A proline in a loop of the target, a DUF1858 domain-containing protein from an Actinomycetota bacterium, sits where both chains of this antibody Fv converge. Every statement about binding here rests on a computed assessment of a modelled structure, and nothing is measured.

Target: MAEINKNMVIGDVLDKKPAAEKVIAKYFGNACFSCPGVRMESLELGASIHGIDVDIMIKEINEIEDSE

Starting Fv: VH: QVQLLESGGKLVKPGGSLRLSCAASGFTFSLFSMIWIRQAPGKGLEWISYINSVGDKKIYADSLMGRFTISRDNAKNSLYLQMNSLRTEDTAVYYCARPASWSDDSSGDYPYKFHWGQGTLVTVSS VL: DIVMTQSPLSLPVTPGEPASISCRSSQSLLKYSGNNYLEWYLQKPGQSPQLLIYLASNRFSGVPDRFSGSGSGTDFTLKISRVEAEDAGVYYCMQTAHTRLTFGGGTKVEIK

Here is the predicted structure of the unmutated complex.
Amino acid sequence: MAEINKNMVIGDVLDKKPAAEKVIAKYFGNACFSCPGVRMESLELGASIHGIDVDIMIKEINEIEDSE
Amino acid sequence: QVQLLESGGKLVKPGGSLRLSCAASGFTFSLFSMIWIRQAPGKGLEWISYINSVGDKKIYADSLMGRFTISRDNAKNSLYLQMNSLRTEDTAVYYCARPASWSDDSSGDYPYKFHWGQGTLVTVSS
Amino acid sequence: DIVMTQSPLSLPVTPGEPASISCRSSQSLLKYSGNNYLEWYLQKPGQSPQLLIYLASNRFSGVPDRFSGSGSGTDFTLKISRVEAEDAGVYYCMQTAHTRLTFGGGTKVEIK
């Protein structure tokens, strides 16, 4: 299974691991899903602009049991 | 203010090659995915390619049949489209676009907007 | 790919009268947190497309309130309550529910 990394866009992350939605909402807030471009925004962009440690968020996402 | 300016469109013969550029300003280009969209004269809009922020994921419309390559140079704030084996049906205005982003720090509903350049016309004709 | 089907293809309208444009998608655009990832654009001759409506029903800043969007899932409608001369052009719906963006075929609104 390919691991989630900071260069992946939110749409691809959620297609691969739907449960990651709650982790993304925890760190970025639900407001990110009210954006038409959410699927094309990388985890790195969101974390960089909003002062979030992207590595911590990615660790939580990668700890979610994979959807196979 | 987000600005996107396409250039490089011109008349080329079928079978020829052409490289389009899109100069970006007013945002941190290296953090954003970018898109090419085209519109043949009198026709609708067609998405043709996507590139992620670091340039390691690229997606193309099947209609291109592997003839086009998207690329970017983040040090130059520039997006490119290399077009090879051009056909008359590739005649179109080519737009670069930047996706809407909730991470845009503008006020109001500006973050909800996809940003489009002015377009550059490519004509493929004998 | 998500196929977007617009109707009608051409819509002649008398100034001051309402107009309605339909957009249907081959897959649901209802995604994360209950949002419908559908936009409406107006393209005037010689210009790039201008955003009118995002997330199916939200008017973009500066868009007149005679424009409204509605619908959910696979069926969406753009309405113009009283068409004005500057509303002439081609209207497109675009889905952003998938990275491979797709557009409706366009609806040409002509003012009579």

Numbering is sequential along each chain. The proline is target Pro36. Nearby, target Met40 lies among hydrophobic side chains, while target Glu41 hydrogen-bonds to CDR-H3. The starting Fv is the current lead as we begin.

## Trial 1: Small polar residues

Heavy-chain S101M with light-chain N35Y sharply decreases predicted affinity. In the current lead, the serine hydrogen-bonds to target Glu41 and the asparagine to the backbone of target Phe33. Bulkier replacements may disrupt these bonds, but the variant cannot be placed reliably.

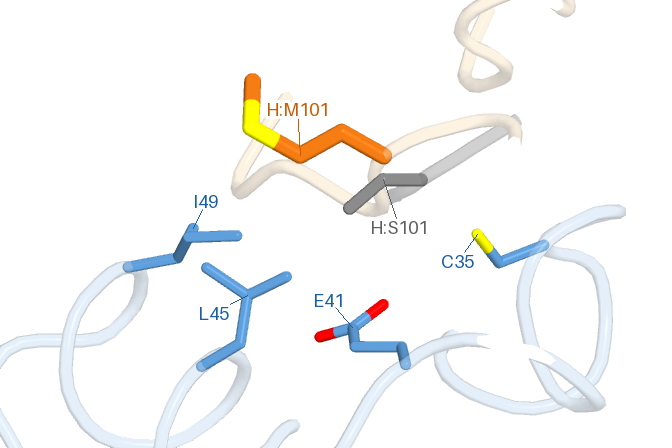
Heavy-chain S101M near target Glu41 and Leu45, with the old side chain gray, the new one orange and the target blue. These views use one predicted model apiece and draw its polar contacts as dashes; the description keeps to bonds found in a majority of the models.

## Trial 2: Serines and CDR-L2

With heavy-chain S103G and light-chain S33L and L55R, the modelled interaction gets much weaker. Glycine lacks the hydroxyl that bonds to target Glu41, and arginine brings charge where leucine rests against target Ser34 and Pro36. Either could hurt, though no dependable structure emerges.

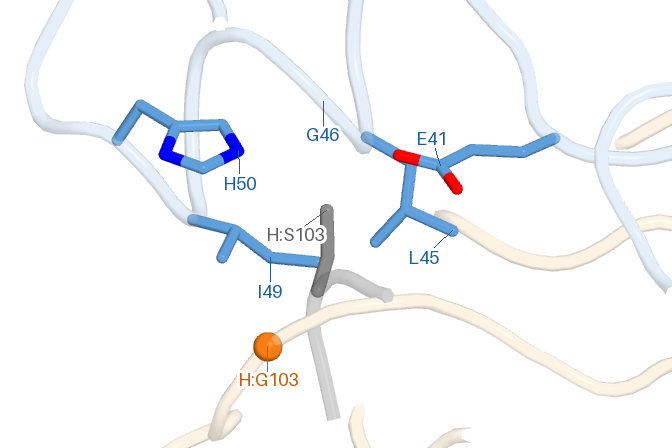
Heavy-chain S103G beside target Glu41, Leu45 and Ile49.

## Trial 3: Aromatics in CDR-H1

Heavy-chain L31Y and F32W decrease predicted affinity steeply. Both original residues lean on target Leu45. Enlarging them together may crowd that helix, although the variant's placement is uncertain.

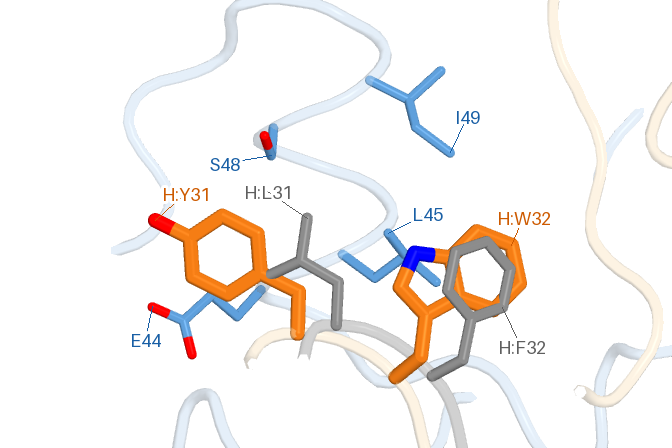
Heavy-chain L31Y and F32W near target Glu44, Leu45 and Ile49.

## Trial 4: A stretch of CDR-H3

Heavy-chain A100W, S101R and W102A make the modelled interaction far weaker. The original tryptophan lies against target Phe28, Cys32, Cys35 and His50 and bonds to Glu41. Alanine probably leaves that pocket empty, but there is no trustworthy pose to confirm it.

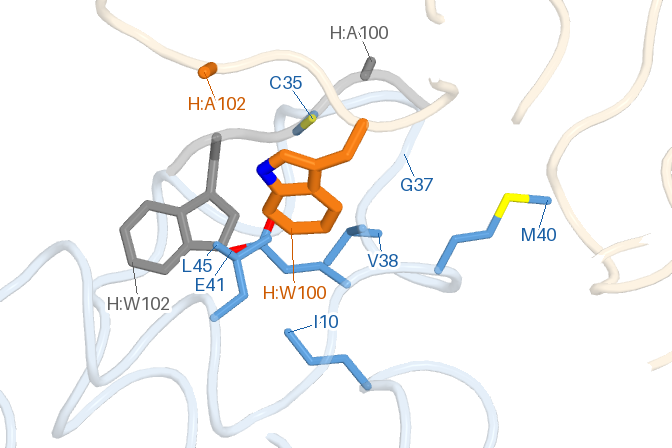
Heavy-chain A100W and W102A, laid onto the earlier pose, near target Cys35, Met40 and Glu41.

## Trial 5: The second CDRs

Heavy-chain N52L with light-chain L55V leaves predicted affinity essentially unchanged. Heavy-chain position 52 only grazes target Asn7 either way, and valine retains leucine's contacts with target Ser34 and Pro36. Neither replacement is kept.

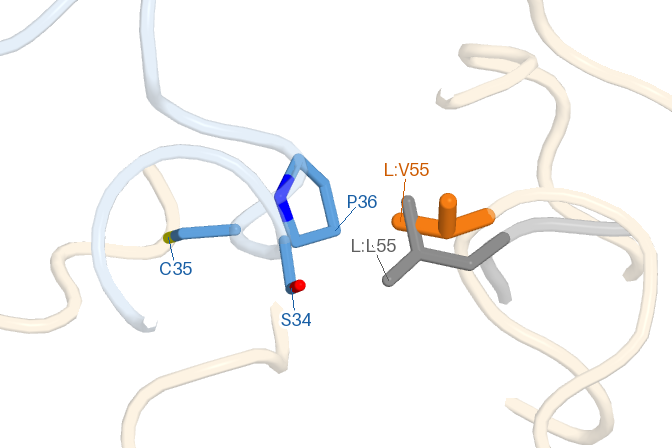
Light-chain L55V beside target Ser34, Cys35 and Pro36.

## Trial 6: An alanine and a tyrosine

After heavy-chain A100I and light-chain Y32F, predicted affinity decreases greatly. Isoleucine may be too large where alanine meets target Pro36, and phenylalanine lacks the hydroxyl for tyrosine's bond to target Arg39. The pose is unresolved, and both remain suspects.

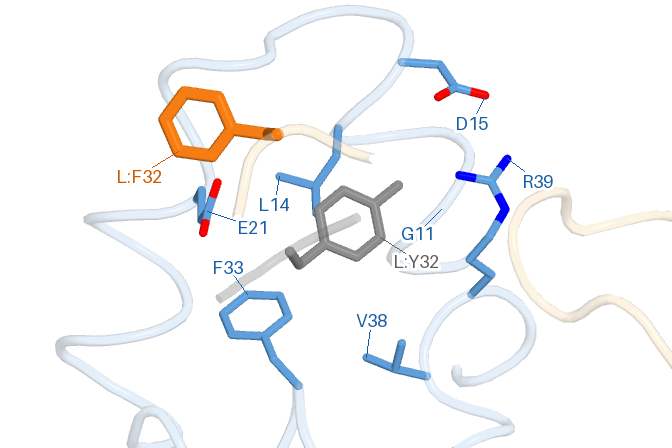
Light-chain Y32F, laid onto the earlier pose, near target Leu14, Phe33 and Arg39.

## Trial 7: The third CDRs

Heavy-chain Y112F with light-chain T99I makes the modelled interaction weaker. The tyrosine rests on target Cys35 and Pro36, whereas phenylalanine here only brushes Pro36. Isoleucine gains contact with target Met40, but heavy-chain Trp102 loses its backbone bond to target Glu41, suggesting that this combination unsettles CDR-H3.

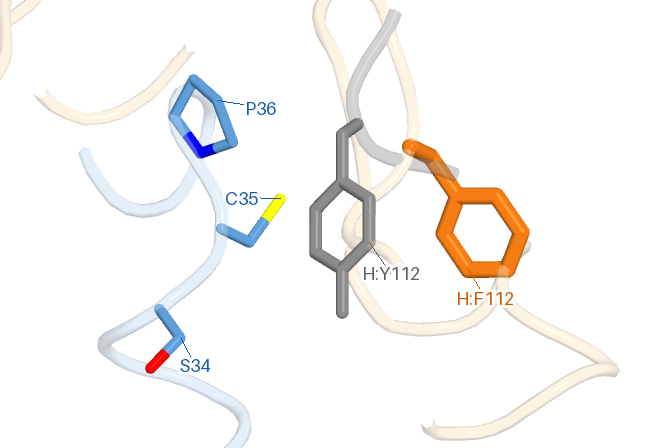
Heavy-chain Y112F beside target Ser34, Cys35 and Pro36.

## Trial 8: Along CDR-L1

Light-chain Y32F, N35Q and Y37M bring a large decrease in predicted affinity. The original residues hydrogen-bond to target Arg39 and the Phe33 backbone. Removing hydroxyls and lengthening the amide plausibly dismantles that network, though the variant has no convincing placement.

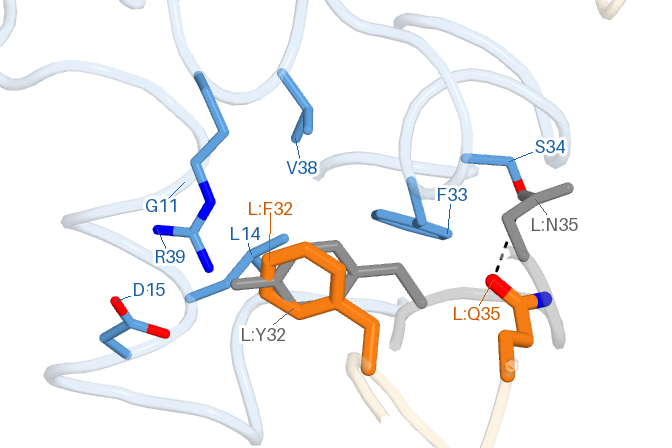
Light-chain Y32F and N35Q near target Phe33, Ser34 and Arg39.

## Trial 9: Position 31 in each chain

With heavy-chain L31T and light-chain K31R, predicted affinity increases, and this becomes the current lead. The lysine has no steady partner, but arginine forms a salt bridge with target Asp15, perhaps outweighing repulsion from target Arg39. The pose shifts, and threonine meets target Ile49 where leucine met Leu45, so the credit cannot be divided.

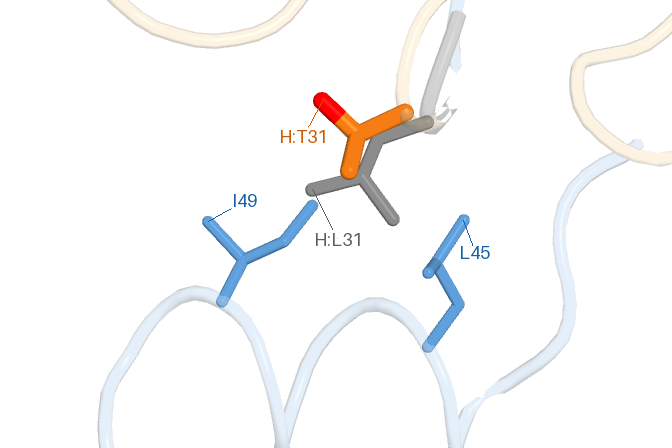
Heavy-chain L31T near target Leu45 and Ile49, with the old binder laid onto the new pose.

## Trial 10: CDR-H1 and the pocket

Heavy-chain T31L and W102Y make the modelled interaction stronger, and both carry forward. The pose moves again, and the restored leucine touches target Glu44 and Leu45. Tyrosine gives up tryptophan's contacts with target Glu41 and His50, settling against Cys32 and Cys35 and bonding to the Ala31 backbone. A polar group on the ring may suit this pocket's edge.

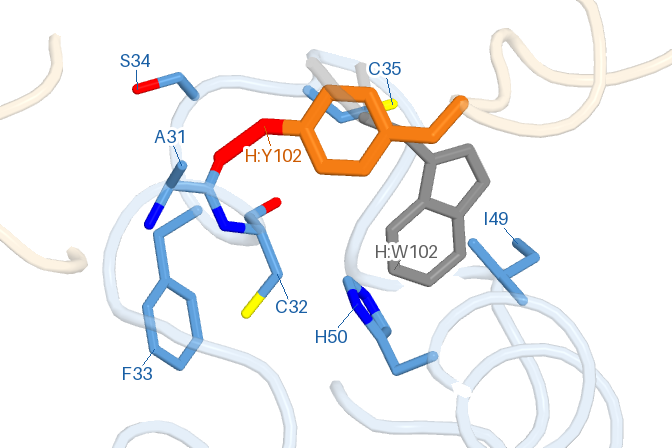
Heavy-chain W102Y among target Ala31, Cys32, Cys35 and Ile49.

## Trial 11: Size and charge

For heavy-chain S33Y and Y102V with light-chain R31L, predicted affinity decreases sharply. The salt bridge to target Asp15 disappears, as do the bonds to the target backbone at Ala31 and Met40. Heavy-chain Tyr33 finds new bonds at target Pro36 and Gly37, but the shifted pose loses contact with target Leu45, apparently a poor exchange.

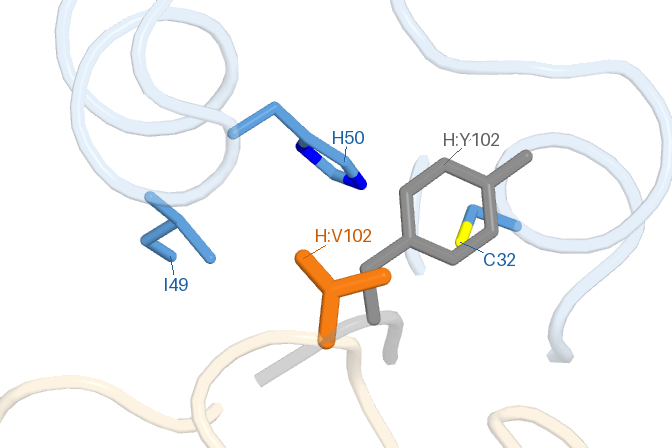
Heavy-chain Y102V near target Cys32, Ile49 and His50, with the old binder laid onto the new pose.

## Trial 12: Tryptophans and a glutamine

Heavy-chain I35W and Y102W with light-chain T99Q leave the modelled interaction much weaker, with no reliable pose. Earlier leads accommodate heavy-chain Trp102, so likelier causes are crowding where isoleucine touches target Met40, or loss of the threonine's bond to target Arg39.

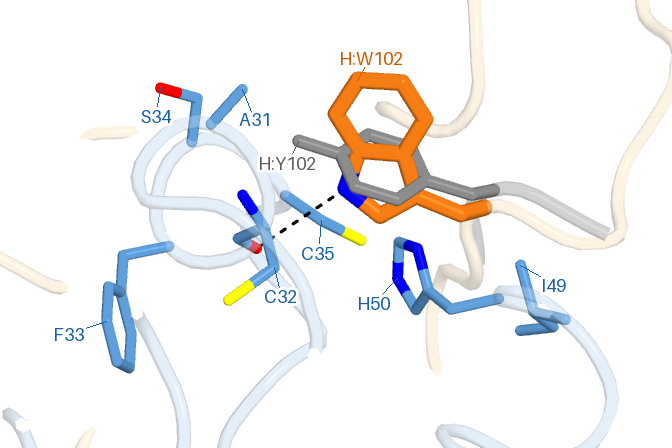
Heavy-chain Y102W near target Ala31, Cys35 and His50.

## Trial 13: Tyrosines around the proline

Heavy-chain Y112S and light-chain Y54Q decrease predicted affinity substantially. Both tyrosines, the latter a framework residue, lie against target Pro36. Aromatic faces pair well with proline, so losing both probably strips its support, although the resulting geometry is unclear.

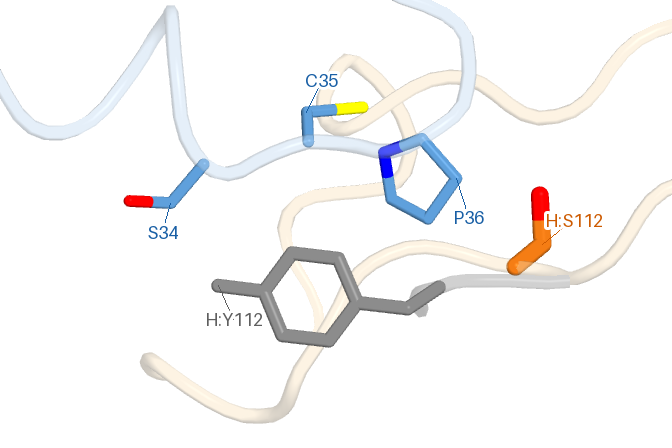
Heavy-chain Y112S beside target Ser34, Cys35 and Pro36.

## Trial 14: A leucine and two tyrosines

With heavy-chain L31G and Y102F plus light-chain Y32V, the modelled interaction gets far weaker. In a shifted pose, phenylalanine makes broad pocket contacts but lacks the bond to target Ala31. Glycine abandons target Glu44 and Leu45, and valine loses target Leu14, Phe33 and Arg39. Filling the pocket seems insufficient by itself.

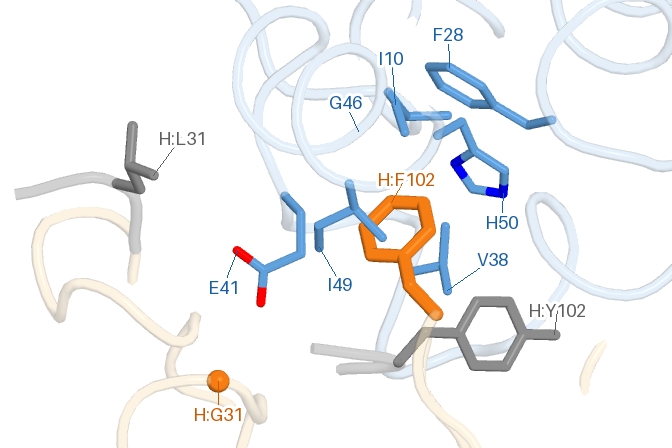
Heavy-chain Y102F and L31G with target Phe28, Glu41, Ile49 and His50.

## Trial 15: Hydroxyls and an amide

Heavy-chain F32Y and Y112F with light-chain L55N increase predicted affinity and join the current lead. The new tyrosine keeps target Leu45, phenylalanine trades target Ser34 for Cys35 while holding Pro36, and asparagine retains only target Ser34. Heavy-chain Tyr102 loses its bond to target Ala31, but its backbone now bonds to target Glu41. Given trial 7, the effect of Y112F may depend on its surroundings.

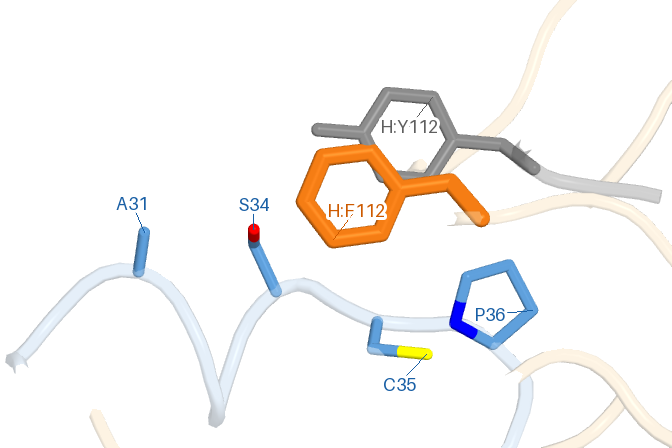
Heavy-chain Y112F near target Ala31, Ser34, Cys35 and Pro36.

## Trial 16: The pocket and the rim

Heavy-chain I35V and Y102H with light-chain S33Q make the modelled interaction stronger, and all are kept. Histidine preserves tyrosine's contacts with the target cysteines and adds side-chain hydrogen bonds to target Glu41 and His50, suggesting that a compact polar ring fits well. Glutamine keeps serine's bond to target Glu21 and also reaches Asn30, while valine still touches target Met40. No single replacement can claim the gain.

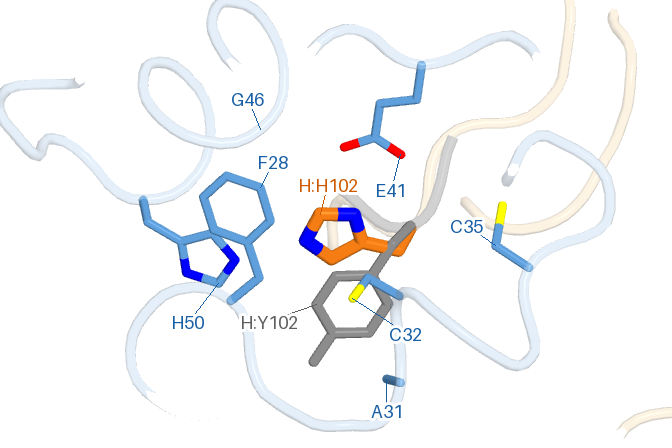
Heavy-chain Y102H among target Phe28, Cys32, Cys35, Glu41 and His50.

## What this target wants

The trial 16 design is the best overall, with predicted affinity greatly increased over the start. It carries heavy-chain F32Y, I35V, W102H and Y112F, and light-chain K31R, S33Q and L55N.

Final Fv: VH: QVQLLESGGKLVKPGGSLRLSCAASGFTFSLYSMVWIRQAPGKGLEWISYINSVGDKKIYADSLMGRFTISRDNAKNSLYLQMNSLRTEDTAVYYCARPASHSDDSSGDYPFKFHWGQGTLVTVSS VL: DIVMTQSPLSLPVTPGEPASISCRSSQSLLRYQGNNYLEWYLQKPGQSPQLLIYNASNRFSGVPDRFSGSGSGTDFTLKISRVEAEDAGVYYCMQTAHTRLTFGGGTKVEIK

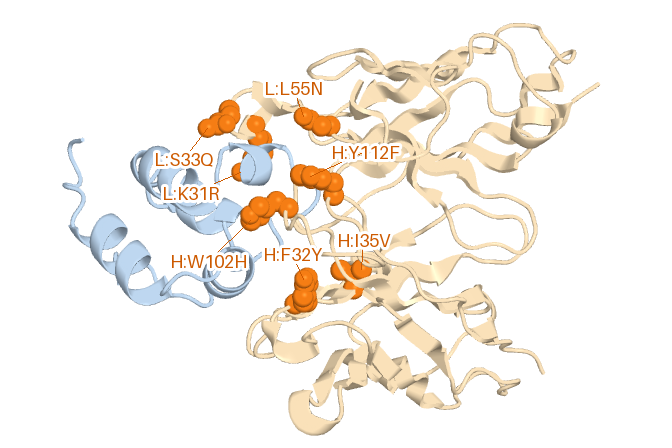
The final complex, with the target pale blue, the binder pale orange and side chains that differ from the start as orange spheres.

The predictions favor aromatic rings around target Pro36, supplied by heavy-chain Phe112 and Phe114 and light-chain Tyr54, and a modest aliphatic residue at heavy-chain position 35 against target Met40. At heavy-chain position 102 they favor a ring that can hydrogen-bond, while heavy-chain Leu31 and Tyr32 cover target Leu45.

The favored light chain keeps Tyr32, Asn35 and Tyr37 for bonds to target Arg39 and the Phe33 backbone. Light-chain Arg31 and Gln33 supply partners for target Asp15 and Glu21.

Because replacements always come in groups, the warnings are inferences. The predictions argue against bulk at heavy-chain positions 33, 35, 100 and 101, against removing rings from the pocket or around the proline, and against stripping CDR-L1 of its hydroxyls.